Student: A methionine sits in the middle of this site, with leucines and a phenylalanine to one side and charged residues to the other. The target is an HPt (histidine-containing phosphotransfer) domain-containing protein from Actinomycetes.

Its sequence is: MTTAPVIDTDALGRLGEQLGDPEVLCGFIRRYEKMLDQRVERLHHALNTQDHEDWMDAVLSLKTSSAMAGAAALSQLAAELQDHLAKRPPDPVRWPVTDCLDSVMAKLRHLAKETARQLQLFLDRLSGGSQPA

The starting design, a 90-residue minibinder, is: MKKKVDAETIKAFIKELSKVIINEIERYAKKGNKKLAEKFEDLLKTLSEKAENFTQDDFKDMLEFVDKAFDAKDDEKEELVEKFLKKLKK

Backbone model:
Amino acid sequence: MTTAPVIDTDALGRLGEQLGDPEVLCGFIRRYEKMLDQRVERLHHALNTQDHEDWMDAVLSLKTSSAMAGAAALSQLAAELQDHLAKRPPDPVRWPVTDCLDSVMAKLRHLAKETARQLQLFLDRLSGGSQPA
Amino acid sequence: MKKKVDAETIKAFIKELSKVIINEIERYAKKGNKKLAEKFEDLLKTLSEKAENFTQDDFKDMLEFVDKAFDAKDDEKEELVEKFLKKLKK
């Protein structure tokens, strides 16, 4: 399911209004962006080393932080991966082939890149800057 | 005077975290880590009970838990769960 929006701006807007202080939300989004590459890299490492415990922690970290940041597409992809991993018995001899890993990581990296770009645009709008088109 | 967050907005966030907590309960029960599984069960219950009175401080604490707990190994995770539980129960 790749039809979720990259960023759920309605959800972020509602949360910002409820918090009353946009810096609480902005601070969380900045931390999320800062941590995003680390979380994707951790997941890649756990999959590469066939560390089932670490990949579950890594995918849950990515899923939940993305859900909290309004990164709907990335949260959905992480949830789909979590479901796939949780339903398979661990089998280090039969770990998915390299092309499956490359495909999964390409999707995650693409969405992470778009997510970071759109979150930065969101943060720029909150700081009130005019942008020449 | 504690600022509350809108319950409908928070329900979506608590729902997503609760799904993860349910998975952790199952995972740690299967591993034989009864203590950690029971702490996650208590966390799930406490979050459900607190949802209608969730404050901005509770939300900040939840974000800190999410930032740290799933990056931690089991011993640190247990400490983080206990810390978050104590904050929610106050």

How do they meet?

Tutor: That methionine is the target's Met68, and the binder surrounds it with Phe13 from helix 1 and Met62, Leu63 and Val66 from helix 3. The loop after helix 3 reaches the target's Arg39, Arg42 and Ser61. All structures and changes in binding here come from computation, not measurement.

Student: What does the first trial, Leu17Met + Phe70His + Lys73Tyr, do?

Tutor: Predicted binding is much weaker, and the binder has no reliable placement. Its loop residue Phe70 originally rests against the target's Leu60 and Ser61, while Leu17 and Lys73 make little or no contact. A smaller, more polar ring may cover that surface poorly, though the trial doesn't isolate it.

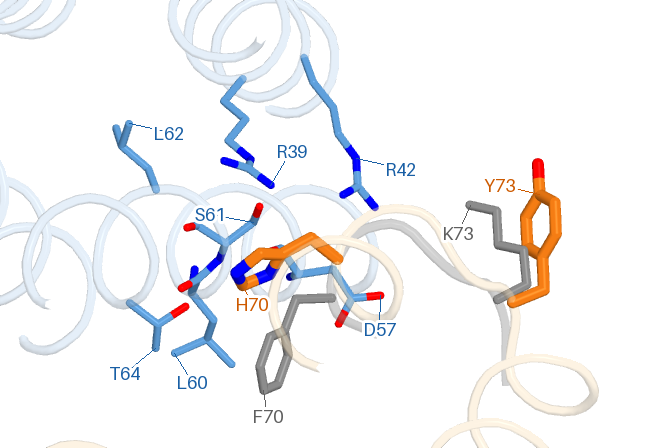
Phe70His and Lys73Tyr laid onto the earlier pose near the target's Arg42, Leu60 and Ser61, with old side chains gray, new ones orange and target residues blue. Here and below, any dashes link polar atoms that lie close in one sampled model; the text follows the consensus of the predictions, so the two can differ.

Student: And Asp6Ala + Lys60Tyr + Leu63Val + Val66His?

Tutor: It ranks far lower than the start, with no dependable arrangement to inspect. The binder's Leu63 and Val66 normally meet the target's Met68, with Leu63 also against Phe28. Shortening one and making the other polar plausibly spoils that hydrophobic fit.

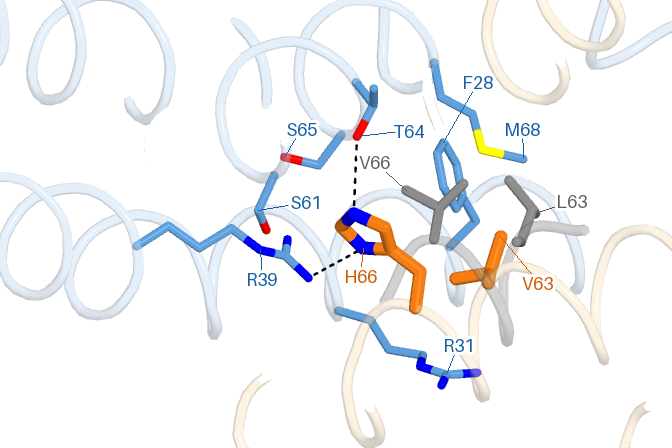
Val66His and Leu63Val beside the target's Phe28, Thr64 and Met68.

Student: What about Leu63Gln + Phe70Asn + Lys77Leu?

Tutor: That variant is far less likely to bind, by the model. Its position is uncertain, but two hydrophobic contact residues become amides, and leucine cannot reproduce Lys77's salt bridge from helix 4 to the target's Asp57. Any of these could contribute.

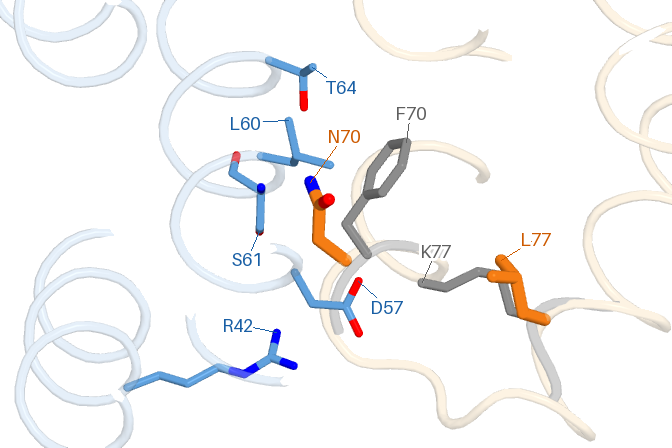
Phe70Asn and Lys77Leu overlaid on the earlier pose, near the target's Asp57, Leu60 and Ser61.

Student: How does Val66His + Asp71Gln fare?

Tutor: Predicted binding is reduced. His66 still reaches the target's Met68. In the binder's loop, however, Asp71 forms salt bridges with the target's Arg39 and Arg42 and a hydrogen bond with Ser61, whereas neutral Gln71 only grazes the surface. This suggests that a negative charge suits the spot.

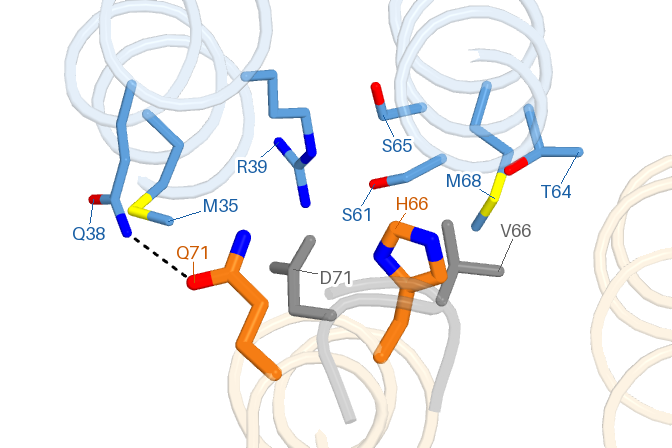
Val66His and Asp71Gln with the target's Arg39, Ser61 and Met68.

Student: Suppose the substitutions are Leu63Met + Val66Leu + Phe70His.

Tutor: They are expected to hurt. Met63 keeps the target's Phe28 but loses Met68, and Leu66 keeps Met68 but loses Thr64. His70 hydrogen-bonds to the target's Thr64 instead of covering Leu60 and Ser61. The new bond apparently doesn't repay the lost packing.

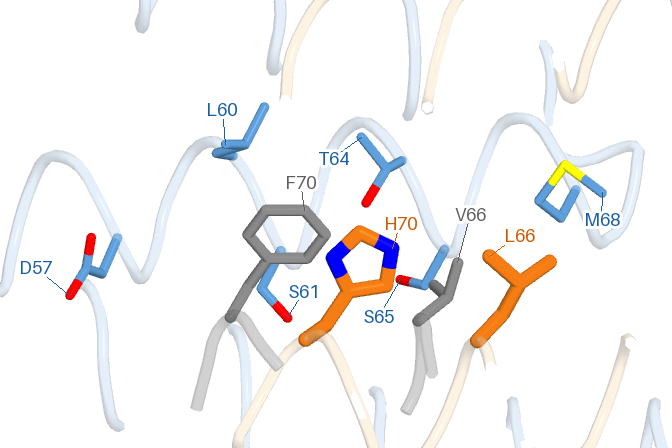
Phe70His and Val66Leu near the target's Leu60, Thr64 and Met68.

Student: What happens with Thr9Ile + Phe13Tyr?

Tutor: Predicted binding is improved, making this the best design so far. On helix 1, Ile9 touches the target's Arg14 as well as Leu15. Tyr13 keeps the ring's contacts with the target's Leu15 and Met68 and adds a hydrogen bond to the Met68 backbone. Either the extra nonpolar surface or the hydroxyl could be responsible.

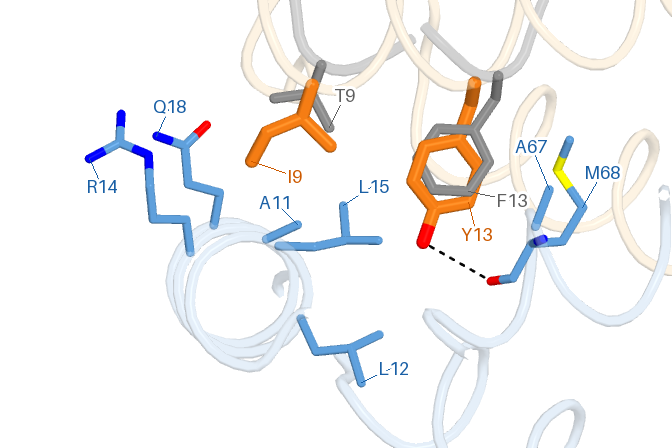
Phe13Tyr and Thr9Ile beside the target's Arg14, Leu15 and Met68.

Student: From there, what of Leu17Lys + Asn23Glu + Lys60Leu + Asp71Phe?

Tutor: It ranks far lower, and no trustworthy complex emerges. Phenylalanine cannot replace Asp71's pairing with the target's arginines, and Lys17 brings a charge near the target's Met68. Both are plausible costs.

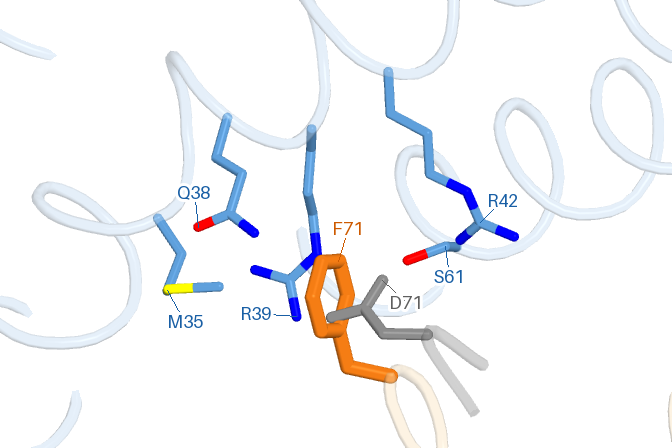
Asp71Phe with the target's Arg39, Arg42 and Ser61.

Student: And Asn23Asp + Asp42Glu + Asp67Leu + Phe70Pro?

Tutor: Predicted binding is much weaker. On helix 3, Leu67 trades salt bridges with the target's Arg31 and Arg39 for packing against Phe28 and Arg31. Pro70 retains the target's Ser61 but loses Thr64 and the backbone hydrogen bond to Arg42. Asp23 and Glu42 change no contacts of their own, so suspicion falls on positions 67 and 70.

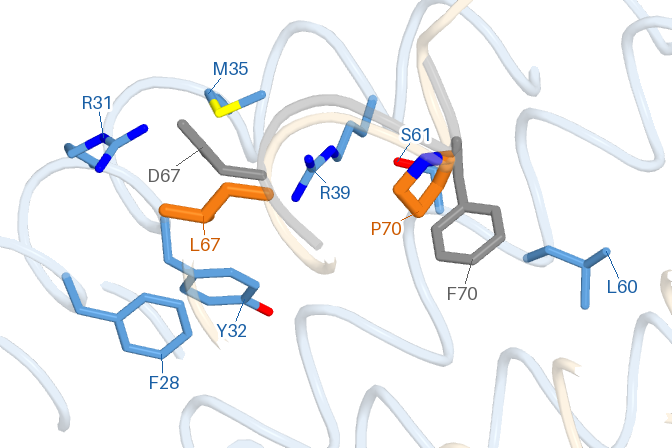
Asp67Leu and Phe70Pro near the target's Phe28, Arg31 and Ser61.

Student: How about Asn23Asp + Phe59Leu + Lys90Gln?

Tutor: This ranks higher, and all three carry forward. Leu59 on helix 3 keeps the target's Leu15 and Leu19 and adds Gln18, which the binder's Val5 and Ile9 now also touch. Perhaps the smaller side chain lets this end settle differently. Asp23 preserves a hydrogen bond to the target's Gln82, and Gln90 makes no lasting contact.

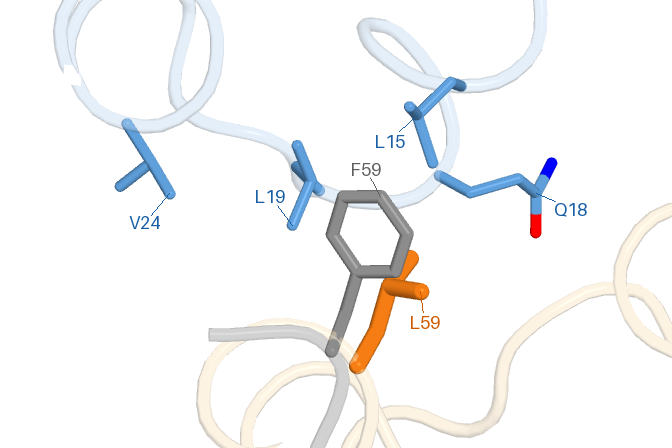
Phe59Leu among the target's Leu15, Gln18 and Leu19.

Student: What does Tyr13Phe + Arg27Tyr + Leu63Lys do?

Tutor: It is expected to hurt badly, leaving the binder's placement unresolved. Lys63 would put a charge among the target's Leu19, Phe28 and Met68, where burial is probably costly. The binder also gives up Tyr13's hydroxyl and the charge that pairs Arg27 with the target's Asp57.

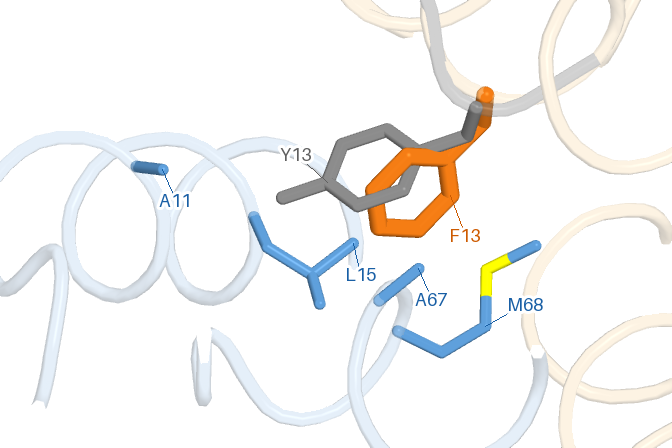
Tyr13Phe laid onto the earlier pose, beside the target's Ala11, Leu15 and Met68.

Student: And Asp6Glu + Met62Arg + Asp67Asn + Lys77Met?

Tutor: By the model, it is much less likely to bind, and its contacts can't be read reliably. Arginine replaces a nonpolar neighbor of the target's Met68, while the binder's partners for Arg31 and Asp57 turn neutral. These costs may add up.

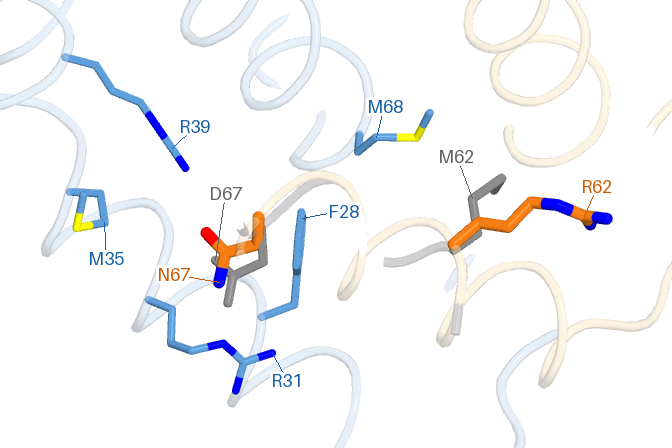
Asp67Asn and Met62Arg overlaid on the earlier pose, near the target's Arg31, Arg39 and Met68.

Student: What comes of Tyr28His + Lys60Trp?

Tutor: Predicted binding is essentially unchanged, so neither is kept. Trp60 on helix 3 adds the target's Leu19 to the existing Val24 contact, and His28 loses a faint touch with the target's Asp57. Extra contact doesn't guarantee a predicted gain.

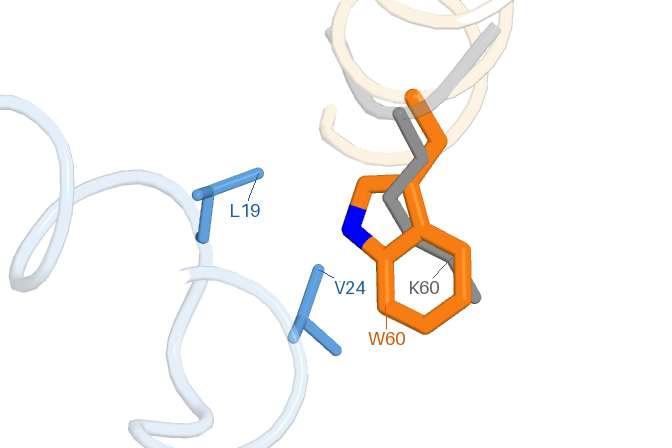
Lys60Trp beside the target's Leu19 and Val24.

Student: How does Leu63Ile + Asp71His compare?

Tutor: It ranks far lower. Ile63 meets the same target residues as leucine, but His71 loses the salt bridge to the target's Arg39 and the hydrogen bond to Ser61. That points toward position 71, although isoleucine's different branching could matter too.

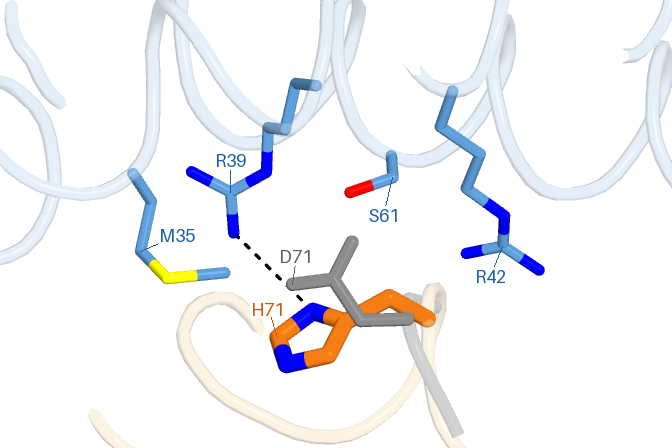
Asp71His with the target's Arg39, Arg42 and Ser61.

Student: What about Glu24Ala + Lys73Leu?

Tutor: It ranks about the same and isn't adopted. Ala24 removes a negative charge near the target's Asp57, but also a contact with Leu60. Leu73 sheds both a likely repulsion from the target's Arg42 and a salt bridge to Asp54. Gains and losses may cancel, even with the binder's Lys77 losing its bridge to Asp57.

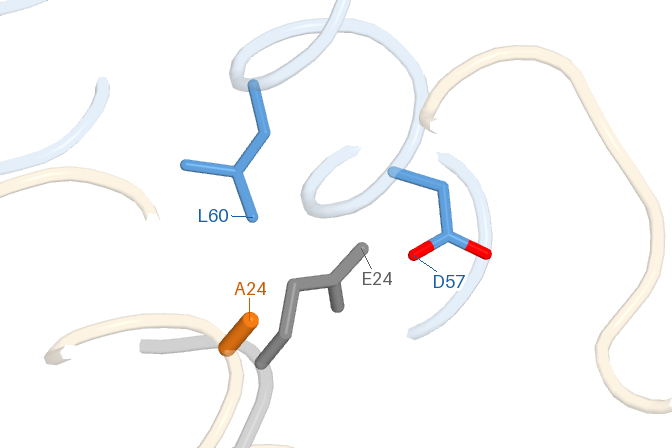
Glu24Ala near the target's Asp57 and Leu60.

Student: And Lys60Arg + Lys77Gln?

Tutor: Predicted binding is weaker. Arg60 gains a hydrogen bond to the backbone of the target's Leu19, while Gln77 loses the bridge to Asp57. That loss is a candidate, but the previous trial tolerates it, so the contacts don't fully explain this result.

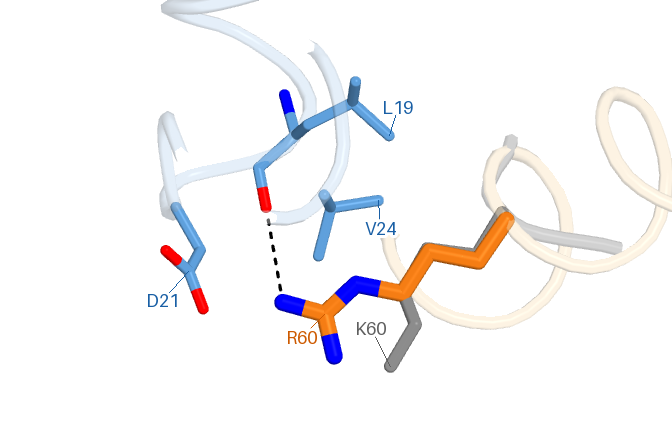
Lys60Arg beside the target's Leu19, Asp21 and Val24.

Student: What follows from Met62Phe + Leu63Arg + Asp67Thr + Lys77Arg?

Tutor: Predicted binding is greatly reduced, with no convincing way to dock. As with lysine, arginine at binder position 63 probably suits the target's hydrophobic patch poorly. Thr67 also lacks the charge to pair with the target's Arg31.

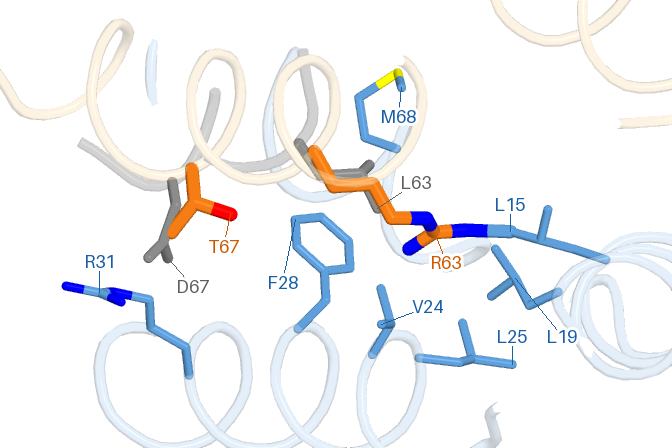
Leu63Arg and Asp67Thr with the target's Leu19, Phe28, Arg31 and Met68.

Student: How does Val20Thr + Val66Ile do?

Tutor: The pair is expected to help, and both join the best design so far. Thr20 on helix 1 keeps valine's contact with the target's Leu60 and adds a hydrogen bond to Thr64. The larger Ile66 still meets the target's Thr64, Ser65 and Met68, though the binder's Met62 loses Met68. The new hydrogen bond is a reasonable explanation, but isn't tested alone.

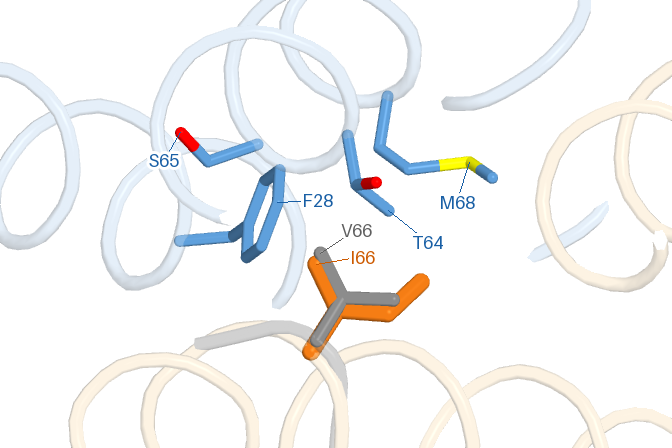
Val66Ile beside the target's Thr64, Ser65 and Met68.

Student: And Ile14Val + Ile66Gly + Asp67Leu + Lys68Asn?

Tutor: Predicted binding is stronger, and all four are kept. Leu67 gives up the salt bridge to the target's Arg31 and lies against Phe28, Tyr32 and Met35, a good chemical match. Gly66 and Asn68 only brush the target, and Val14 has no stable contact. Asp67Leu also appears in the much lower-ranked variant with Phe70Pro, so context matters. Perhaps keeping Phe70 is decisive, or glycine makes room for the leucine.

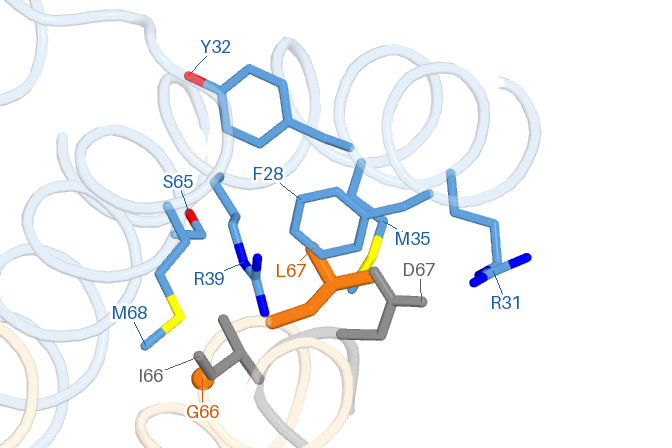
Asp67Leu and Ile66Gly with the target's Phe28, Tyr32, Met35 and Met68.

Student: What about Lys31Gln + Glu64Gly + Leu67Gln + Lys77Tyr?

Tutor: That design is far less likely to bind, by the model. Gln67 still touches the target's Phe28 and Tyr32 and bonds to the Phe28 backbone, but loses Met35. The other substitutions remove salt bridges to the target's Glu53, Arg31 and Asp57. Poorer hydrophobic fit and lost charge pairing may both contribute.

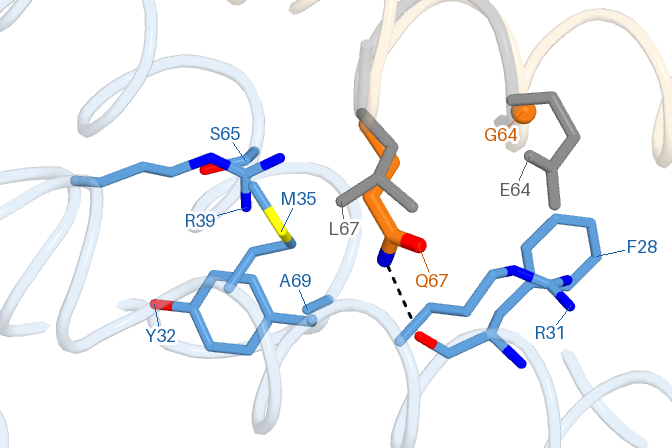
Leu67Gln and Glu64Gly near the target's Phe28, Arg31, Tyr32 and Met35.

Student: Which design is best overall?

Tutor: The one carrying Thr9Ile + Phe13Tyr + Ile14Val + Val20Thr + Asn23Asp + Phe59Leu + Val66Gly + Asp67Leu + Lys68Asn + Lys90Gln. It ranks far higher than the start, and its interface is predicted with confidence.

Its sequence is: MKKKVDAEIIKAYVKELSKTIIDEIERYAKKGNKKLAEKFEDLLKTLSEKAENFTQDDLKDMLEFGLNAFDAKDDEKEELVEKFLKKLKQ

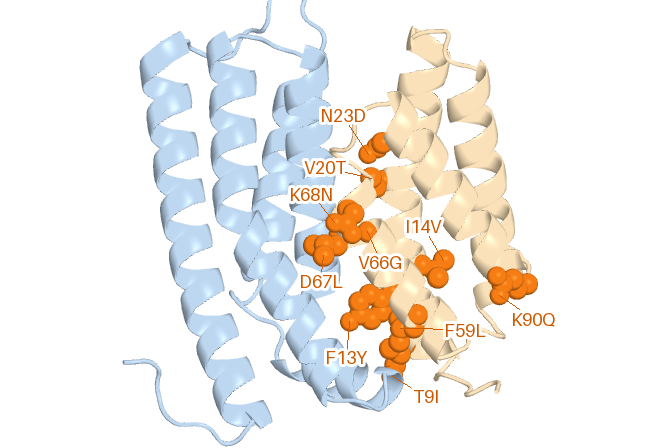
The whole final complex, with the target pale blue, the binder pale orange and side chains that differ from the start as orange spheres.

Student: So what does this target want from a binder?

Tutor: The predictions favor a hydrophobic center. The binder's Tyr13, Leu59 and Leu63 together cover the target's Leu15, Leu19, Phe28 and Met68, with Ile9 alongside and Leu67 extending toward Tyr32 and Met35. The binder's Phe70 covers the target's Leu60, Ser61 and Thr64, and Thr20 offers that surface both packing and a hydroxyl.

Around this, they favor complementary charges: the binder's Asp71 against the target's Arg39 and Arg42, Glu64 against Arg31, Asp23 against Lys63, and Arg27, Lys31 and Lys77 toward Glu53 and Asp57.

They disfavor polar or charged residues at binder position 63, replacing Phe70 with histidine, asparagine or proline, and removing Asp71's charge. Position 66 can accept isoleucine or glycine, while both histidine variants rank lower. Since every trial combines substitutions, these preferences are inferences, best supported for leucine at 63, phenylalanine at 70 and aspartate at 71.